A small protein that binds the strands and loops of another has to pay for the water it displaces. Buried polar groups need new partners, nonpolar surfaces need a matching shape, and charges need compatible neighbours. The target here, an acyltransferase from Alphaproteobacteria, presents all of these side by side, and the binder is a miniprotein of 81 residues.

Target sequence: MLATYGGAIRIEDHVSVNPYSVLYGHGGLDVGEGTRIAAHVVVVPANHGIEPDAPIRVQPMITRGIRIGADVWIGAGVRILDGAEIVPGCVLAAGAVVLPSLRTEPMGIYGGVPARRIGSRIKPEEAP

Starting binder sequence: SRVVLKSPGPHPPLVAFNFEVGPGAAAALQLQDEIVQEHEEEFESIMDDLFHEGDDAERRRRFEAFHDRTYPEFERRLAAQ

Computed backbone of the complex, before any changes:
């Protein structure tokens, strides 16, 4: 059985991928300029269907894709799941698990399992 | 400049080796994809835990071993281009 997912991995200039990281391209993956991906990061733009009327192993893959903006720092051991959108300038703290429900804001700092906002690169006196 | 990786086979495109995007990155990405496809069964077994419950530390150790065994092959073939 051959499966074609149709996705592509598109990576802009100055992106680095450190050892033992795996970036999949199932539903598509975009990584913006200058983004730094630390070690042991896994990015998976795919999910299984989980309808209750069939075993998971026979359900088709669901592929929404993942978009990672420019100037993002992805800490070691981070997991980024299908459908996630990480806007430019974000920091994902080490070990975070990023679900598609996370709404990111520019320059935001996110951590935890599941990831949630824990800060910003922008300080109050520097904001508009 | 953007680098695009696509896989014509059943394997989704992937990046499994460390590198920094720059001149020659497209060829390097394509080569590493080819090497992973040559070891597809073993690689898929290691990564299967991502979609099933499993010990993340054990998956990490297995992947590190796979990487360390296959990375010299990638370097050698890249240098030959």
């Amino acid at each position: 059985m051959l499966a074609t997912y149709g996705g592509a991995i598109r990576i802009e200039d100055h992106v680095s991928v450190n050892p033992y990281s795996v970036l999949y391209g199932h539903g598509g993956l975009d990584v913006g300029e200058g983004t730094r991906i630390a070690a042991h990061v896994v990015v998976v733009p795919a999910n299984h269907g989980i309808e209750p009327d069939a075993p998971i192993r026979v359900q088709p893959m669901i592929t929404r894709g993942i978009r990672i903006g420019a100037d993002v720092w992805i800490g070691a051991g981070v997991r980024i799941l299908d459908g996630a959108e990480i806007v430019p300038g974000c920091v994902l703290a080490a070990g975070a698990v990023v679900l598609p429900s996370l709404r990111t804001e520019p320059m935001g700092i996110y951590g935890g399992v599941p990831a949630r906002r824990i800060g910003s690169r922008i300080k109050p006196e520097e904001a508009p | 400049s953007r680098v695009v990786l696509k896989s014509p086979g059943p394997h989704p495109p992937l990046v499994a080796f460390n590198f920094e995007v720059g001149p020659g990155a497209a060829a390097a990405l394509q080569l590493q994809d080819e090497i992973v496809q040559e070891h597809e069964e073993e690689f898929e077994s290691i990564m299967d835990d991502l979609f099933h419950e499993g010990d993340d530390a054990e998956r990490r150790r297995r992947f590190e071993a796979f990487h360390d065994r296959t990375y010299p092959e990638f370097e050698r073939r890249l240098a030959a281009q």

Nothing here is measured at the bench: all structures and changes in binding are a model's predictions. Each variant is compared with the reference, meaning the best design so far. At first that is the starting binder, which the model cannot place reliably on the target.

The mutation p.Pro12Glu, in a binder loop, is predicted to make binding worse and is not kept. It replaces a ring that restrains the backbone with a flexible, negatively charged side chain. Loosening the loop may be costly, but neither design has a dependable pose in which to check this.

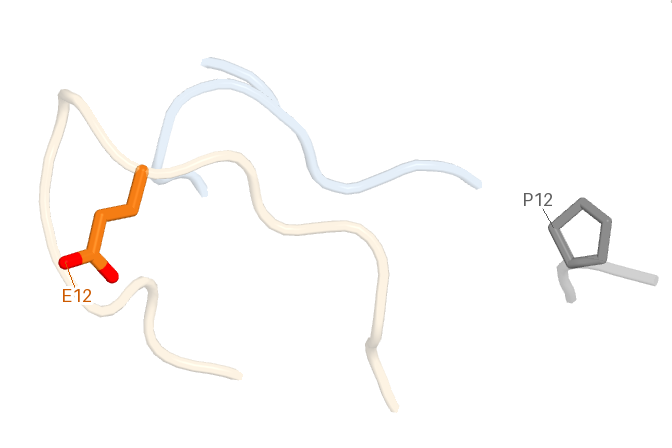
The site of p.Pro12Glu, with the old binder laid onto the new pose, shows the old side chain in gray and the new in orange; target residues, blue in close-ups, are too distant to appear. The close-ups each come from a single predicted structure, whose polar contacts are dashed; the text counts only contacts that most of the models share.

With p.Leu14Pro, two residues along the same loop, the binder is again predicted to bind worse, so leucine stays. Proline removes both a branched nonpolar side chain and a backbone hydrogen-bond donor. Either loss could matter, though the binder's placement is uncertain before and after.

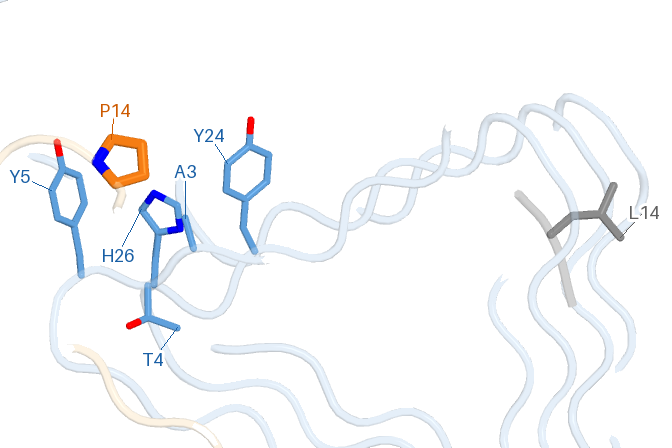
The mutation p.Leu14Pro is shown with target Ala3, Thr4, Tyr5, Tyr24 and His26, the old binder laid onto the new pose.

In the binder's first helix, p.Phe43Tyr gives worse predicted binding and is dropped. The only addition is a hydroxyl, which would be costly to bury without a partner. That remains conjecture, since neither design docks convincingly.

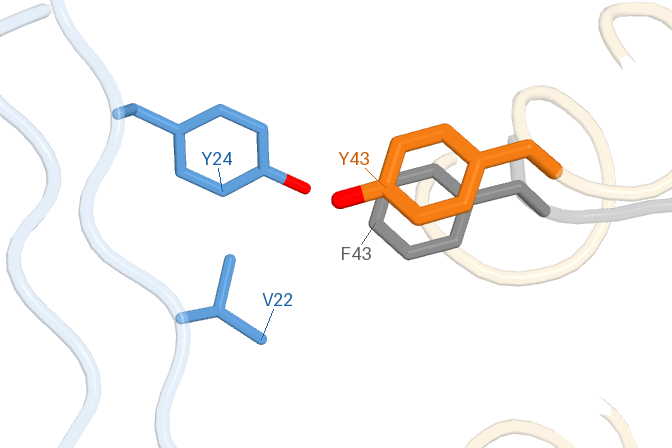
Target Val22 and Tyr24 are drawn beside p.Phe43Tyr.

The variant p.Glu64Arg, in the second helix, is predicted to bind about as well as the reference, which stands. The charge is reversed, but with both poses unresolved this says little about which charge the target prefers.

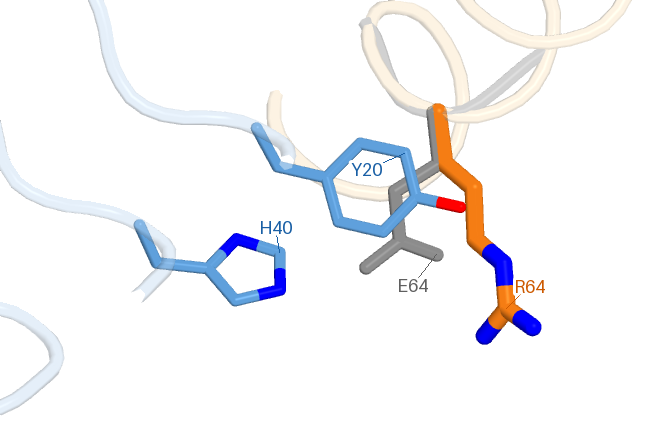
The mutation p.Glu64Arg appears with target Tyr20 and His40.

The loop variant p.Asn18Gly is predicted to bind better and becomes the reference. The binder now takes a defined pose, in which its Gly18 grazes target Val17, Asn18 and Pro19. So light a contact is unlikely to supply the gain. More plausibly, glycine allows a backbone conformation or a close approach that asparagine hinders, letting its neighbours settle against the target.

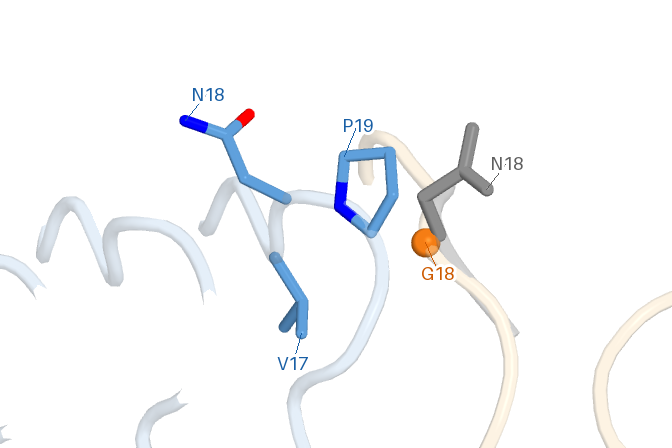
The binder's p.Asn18Gly is seen alongside target Val17, Asn18 and Pro19.

Predicted binding is worse with p.Met47Asp, in the first helix, and the reference is retained. Binder Met47 rests against Val22 and Tyr24 on a target strand, whereas the aspartate variant has no reliable pose. A short carboxylate probably covers this largely nonpolar patch poorly, and it is costly to strip of water.

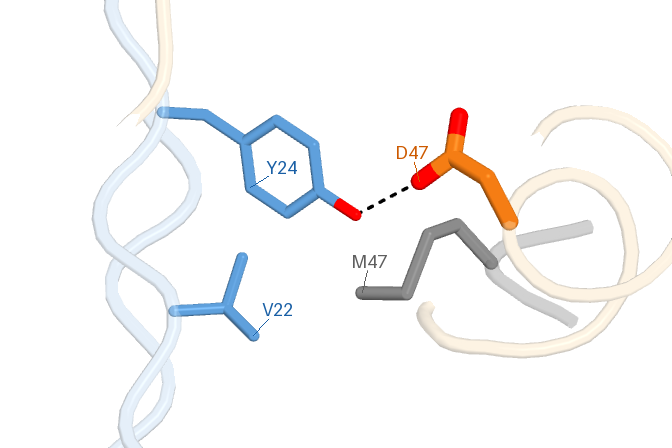
A close view of p.Met47Asp includes target Val22 and Tyr24.

The loop mutation p.Glu20Leu also worsens predicted binding and is set aside. Binder Glu20 lies against target Ser16 and forms a salt bridge with target Arg36; with leucine, the binder's placement becomes uncertain. Leucine can neither pair with a charge nor hydrogen-bond through its side chain, which may make it a poor match for these polar surroundings.

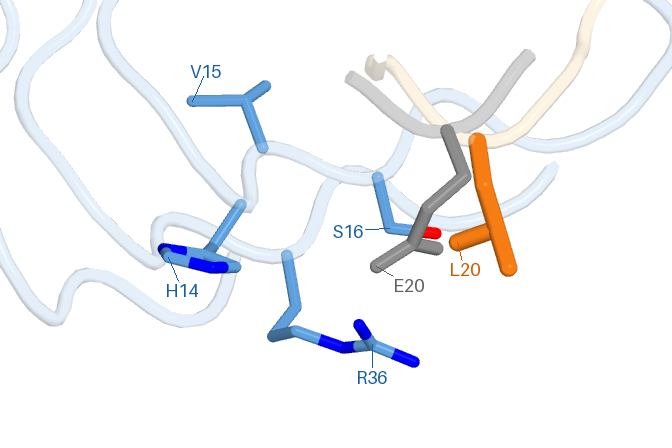
Target His14, Val15, Ser16 and Arg36 are shown around p.Glu20Leu.

A binder carrying p.Glu64Tyr is predicted to bind worse, so glutamate remains. In the reference, this second-helix residue contacts target Tyr20 and His40 and hydrogen-bonds to the histidine. With tyrosine the defined pose is lost, perhaps because the rigid ring cannot reproduce that geometry. Arginine's earlier neutrality comes from a binder that had no settled interface to disturb.

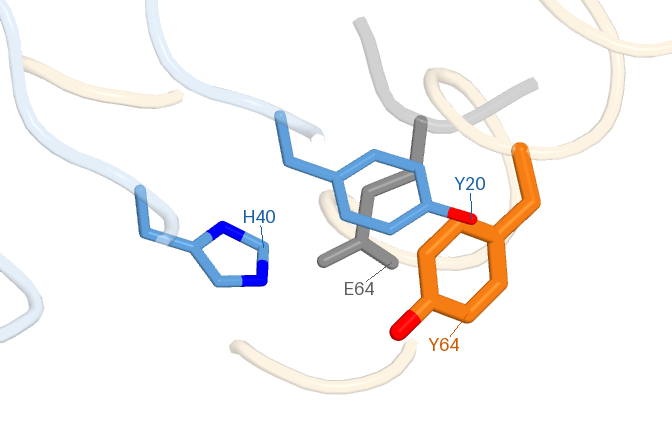
The mutation p.Glu64Tyr is drawn with target Tyr20 and His40.

The mutation p.His11Ser leaves predicted binding essentially unchanged and is not adopted. Binder His11, in a loop, only brushes target Tyr5, and the smaller serine makes no lasting contact. That glancing touch seems to contribute little.

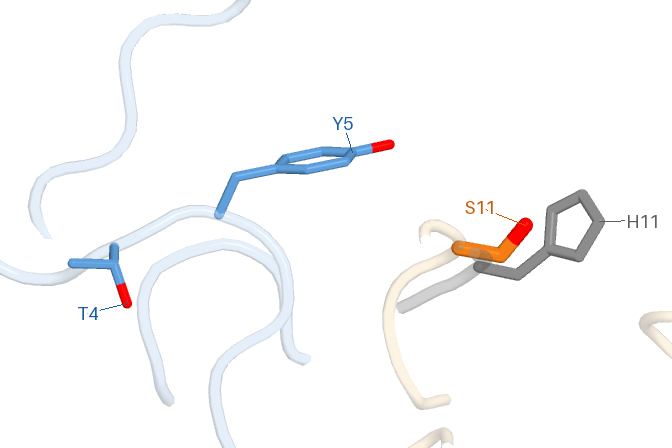
Target Thr4 and Tyr5 accompany p.His11Ser in this view.

For p.Ala16His, the prediction is worse binding, and alanine is retained. This binder loop residue makes only slight contact with target Ser21, yet histidine leaves the binder without a dependable pose. The likely difficulty is room: a position can offer little contact and still lie too near the target to accept a ring.

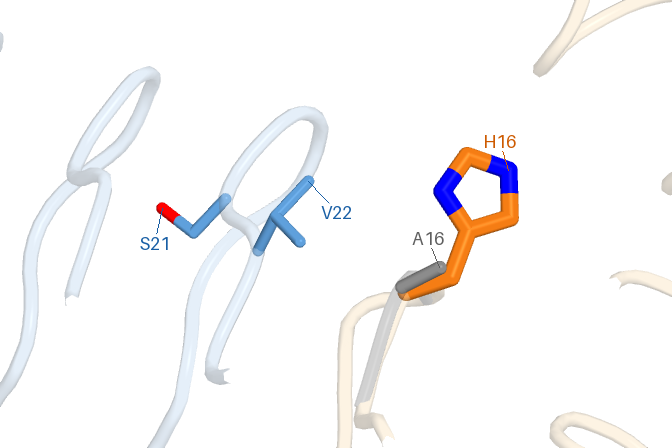
The site of p.Ala16His is shown with target Ser21 and Val22.

Back in the first helix, the variant p.Met47Leu is predicted to bind worse and is discarded. Methionine's packing against target Val22 and Tyr24 again gives way to an uncertain pose. Since leucine loses ground as aspartate does, nonpolar character alone appears insufficient. The patch may need the reach and flexibility of an unbranched chain, which both replacements lack.

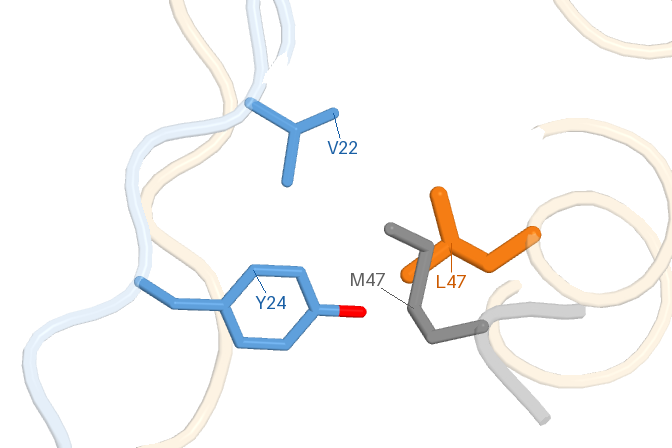
The mutation p.Met47Leu is pictured beside target Val22 and Tyr24.

With p.Asp49Val, in the same helix, the binder is predicted to bind better, and Val49 joins Gly18 in the reference. Neither aspartate nor valine touches the target consistently, so the contacts do not explain the gain. An indirect effect of removing a negative charge from this acidic helix is one possibility.

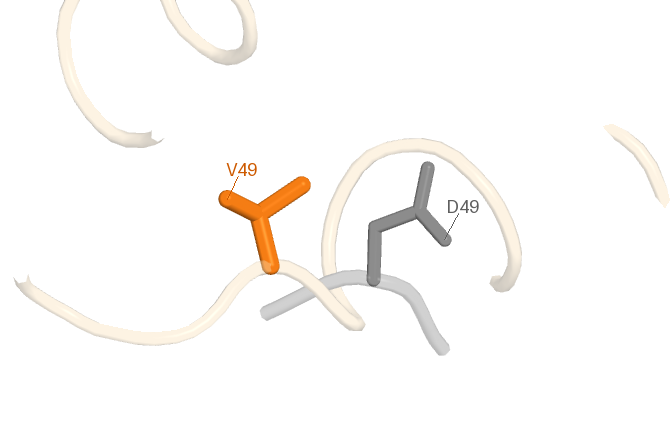
The site of p.Asp49Val has no target residue near enough to be drawn.

The second-helix variant p.Arg59Phe is predicted to bind far better and becomes the reference, keeping Gly18 and Val49. Binder Arg59 sits close to target Arg79, positive against positive, whereas Phe59 packs against target Val42. The mutation probably both relieves repulsion and adds nonpolar burial, although the two effects cannot be separated here.

The wider interface shifts too. Binder Leu50 gains contact with target Arg79, binder Phe51 with target Tyr24, and binder Asp68 with target Tyr20. Meanwhile binder Met47 loses a contact with target Val42, and binder Glu20 gives up its salt bridge to target Arg36, which suggests that this ion pair is dispensable.

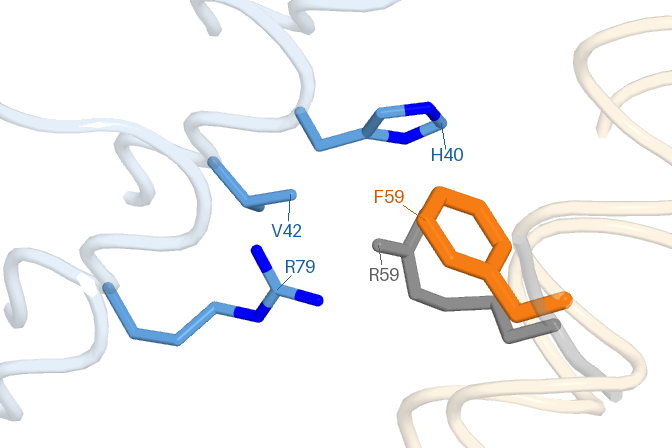
Target His40, Val42 and Arg79 are drawn around p.Arg59Phe.

No appreciable change in binding is predicted for p.Glu34Lys, and the reference stands. This first-helix position makes no persistent contact with the target as either residue, consistent with its tolerance of a charge reversal.

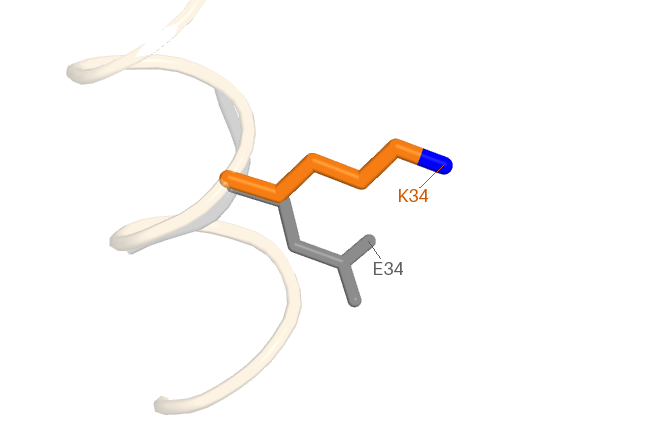
The mutation p.Glu34Lys appears with no target residue in drawing range.

The variant p.Pro72Glu, in the second helix, is predicted to bind far worse and is rejected. Neither residue has a steady partner on the target, so the contacts offer no explanation. Proline may shape the helix in a way that positions the binding residues preceding it.

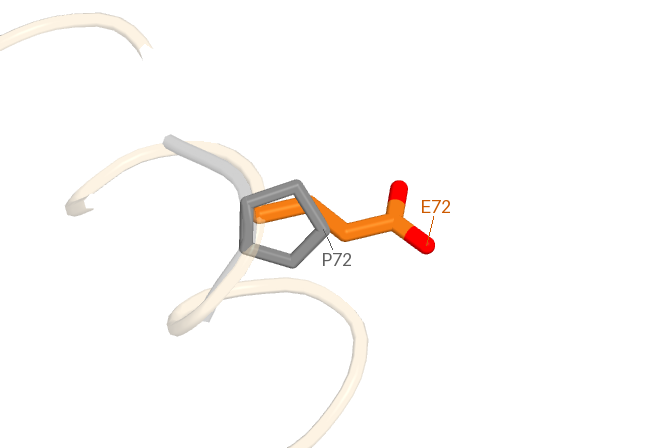
A close view of p.Pro72Glu has no target residue near enough to include.

Far worse binding is also predicted for p.Phe43Pro, so phenylalanine stays. Binder Phe43 lies against target Val22 and Tyr24, while the proline variant cannot be placed with confidence. Proline removes the aromatic surface and probably distorts the first helix. Taken with the earlier tyrosine result, this suggests a preference for a wholly nonpolar ring on an intact helix.

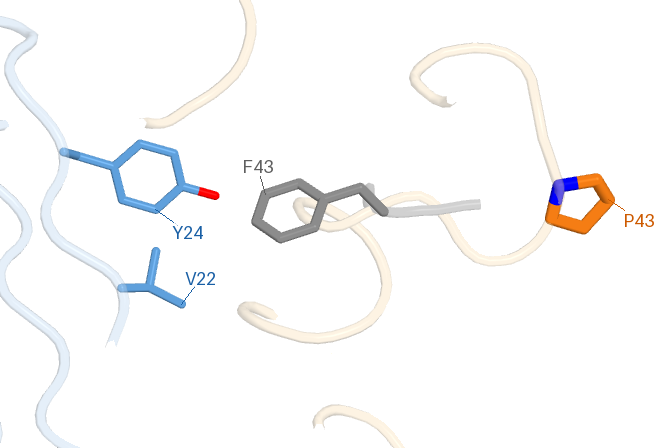
The mutation p.Phe43Pro is shown with target Val22 and Tyr24, the variant laid onto the earlier design's pose.

Near the binder's amino terminus, p.Arg2Leu leaves predicted binding about the same and is not carried forward. Binder Arg2 contacts target Arg10 and Glu12, bringing two positive charges close together. Leu2 contacts target Arg10 and Ile11, and the salt bridge from binder Glu20 to target Arg36 returns. Removing a like-charge pair thus need not help; here the nearby target Glu12 may already offset the repulsion.

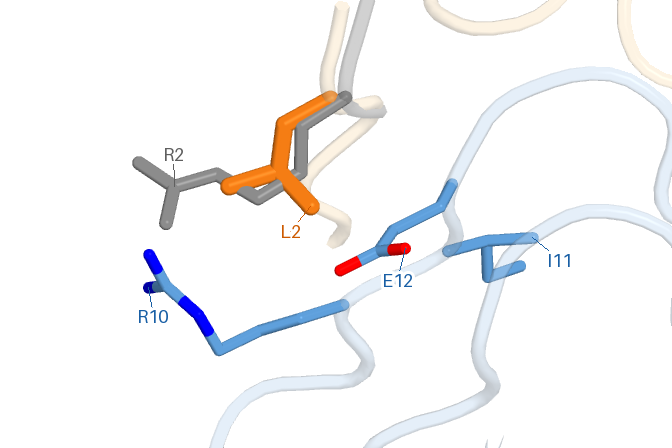
Target Arg10, Ile11 and Glu12 are shown with p.Arg2Leu.

The best design overall is p.Asn18Gly + p.Asp49Val + p.Arg59Phe. It is predicted to bind far better than the starting binder, and its interface is modelled with confidence.

Final binder sequence: SRVVLKSPGPHPPLVAFGFEVGPGAAAALQLQDEIVQEHEEEFESIMDVLFHEGDDAEFRRRFEAFHDRTYPEFERRLAAQ

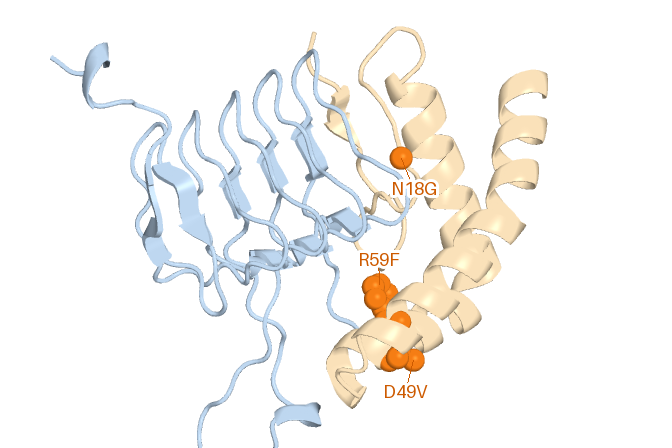
The whole final complex shows the target in pale blue and the binder in pale orange, with orange spheres marking p.Asn18Gly + p.Asp49Val + p.Arg59Phe.

The predictions favor a binder that recognizes this target in two ways. The first is backbone pairing: binder Val3, Leu5, Pro13, Val15, Phe19 and Val21 form main-chain hydrogen bonds with target Ile11, Ile9, Gly25, Leu23, Val17 and Val15, respectively. Along this stretch of the binder, the model prefers small residues at 16 and 18, alanine and glycine, and polar glutamate over leucine at 20. It also favors keeping Pro12 and Leu14, which both meet target Tyr24.

The second is side-chain packing from the helices. Binder Phe43 and Met47 cover target Val22 and Tyr24, where a nonpolar ring and a long, flexible chain fare best among the residues tried. Binder Leu50, Phe51 and Phe59 gather on target Val42, and binder Phe63 spans target Tyr20 and Val22. Acidic residues supply the polar contacts, with binder Glu64 and Asp68 hydrogen-bonding to target His40 and Tyr20, respectively, and binder Asp56 pairing with target Arg79. Several of these positions are never varied, so their roles rest on the modelled structure alone.

The predictions argue against bulk where the binder loop runs close to the target, added polarity or shorter reach over the nonpolar patch, and a positive charge at binder position 59 beside target Arg79. They also disfavor introducing proline at binder positions 14 and 43. Away from the interface, they favor valine at 49 and the existing proline at 72, even though neither keeps steady contact with the target.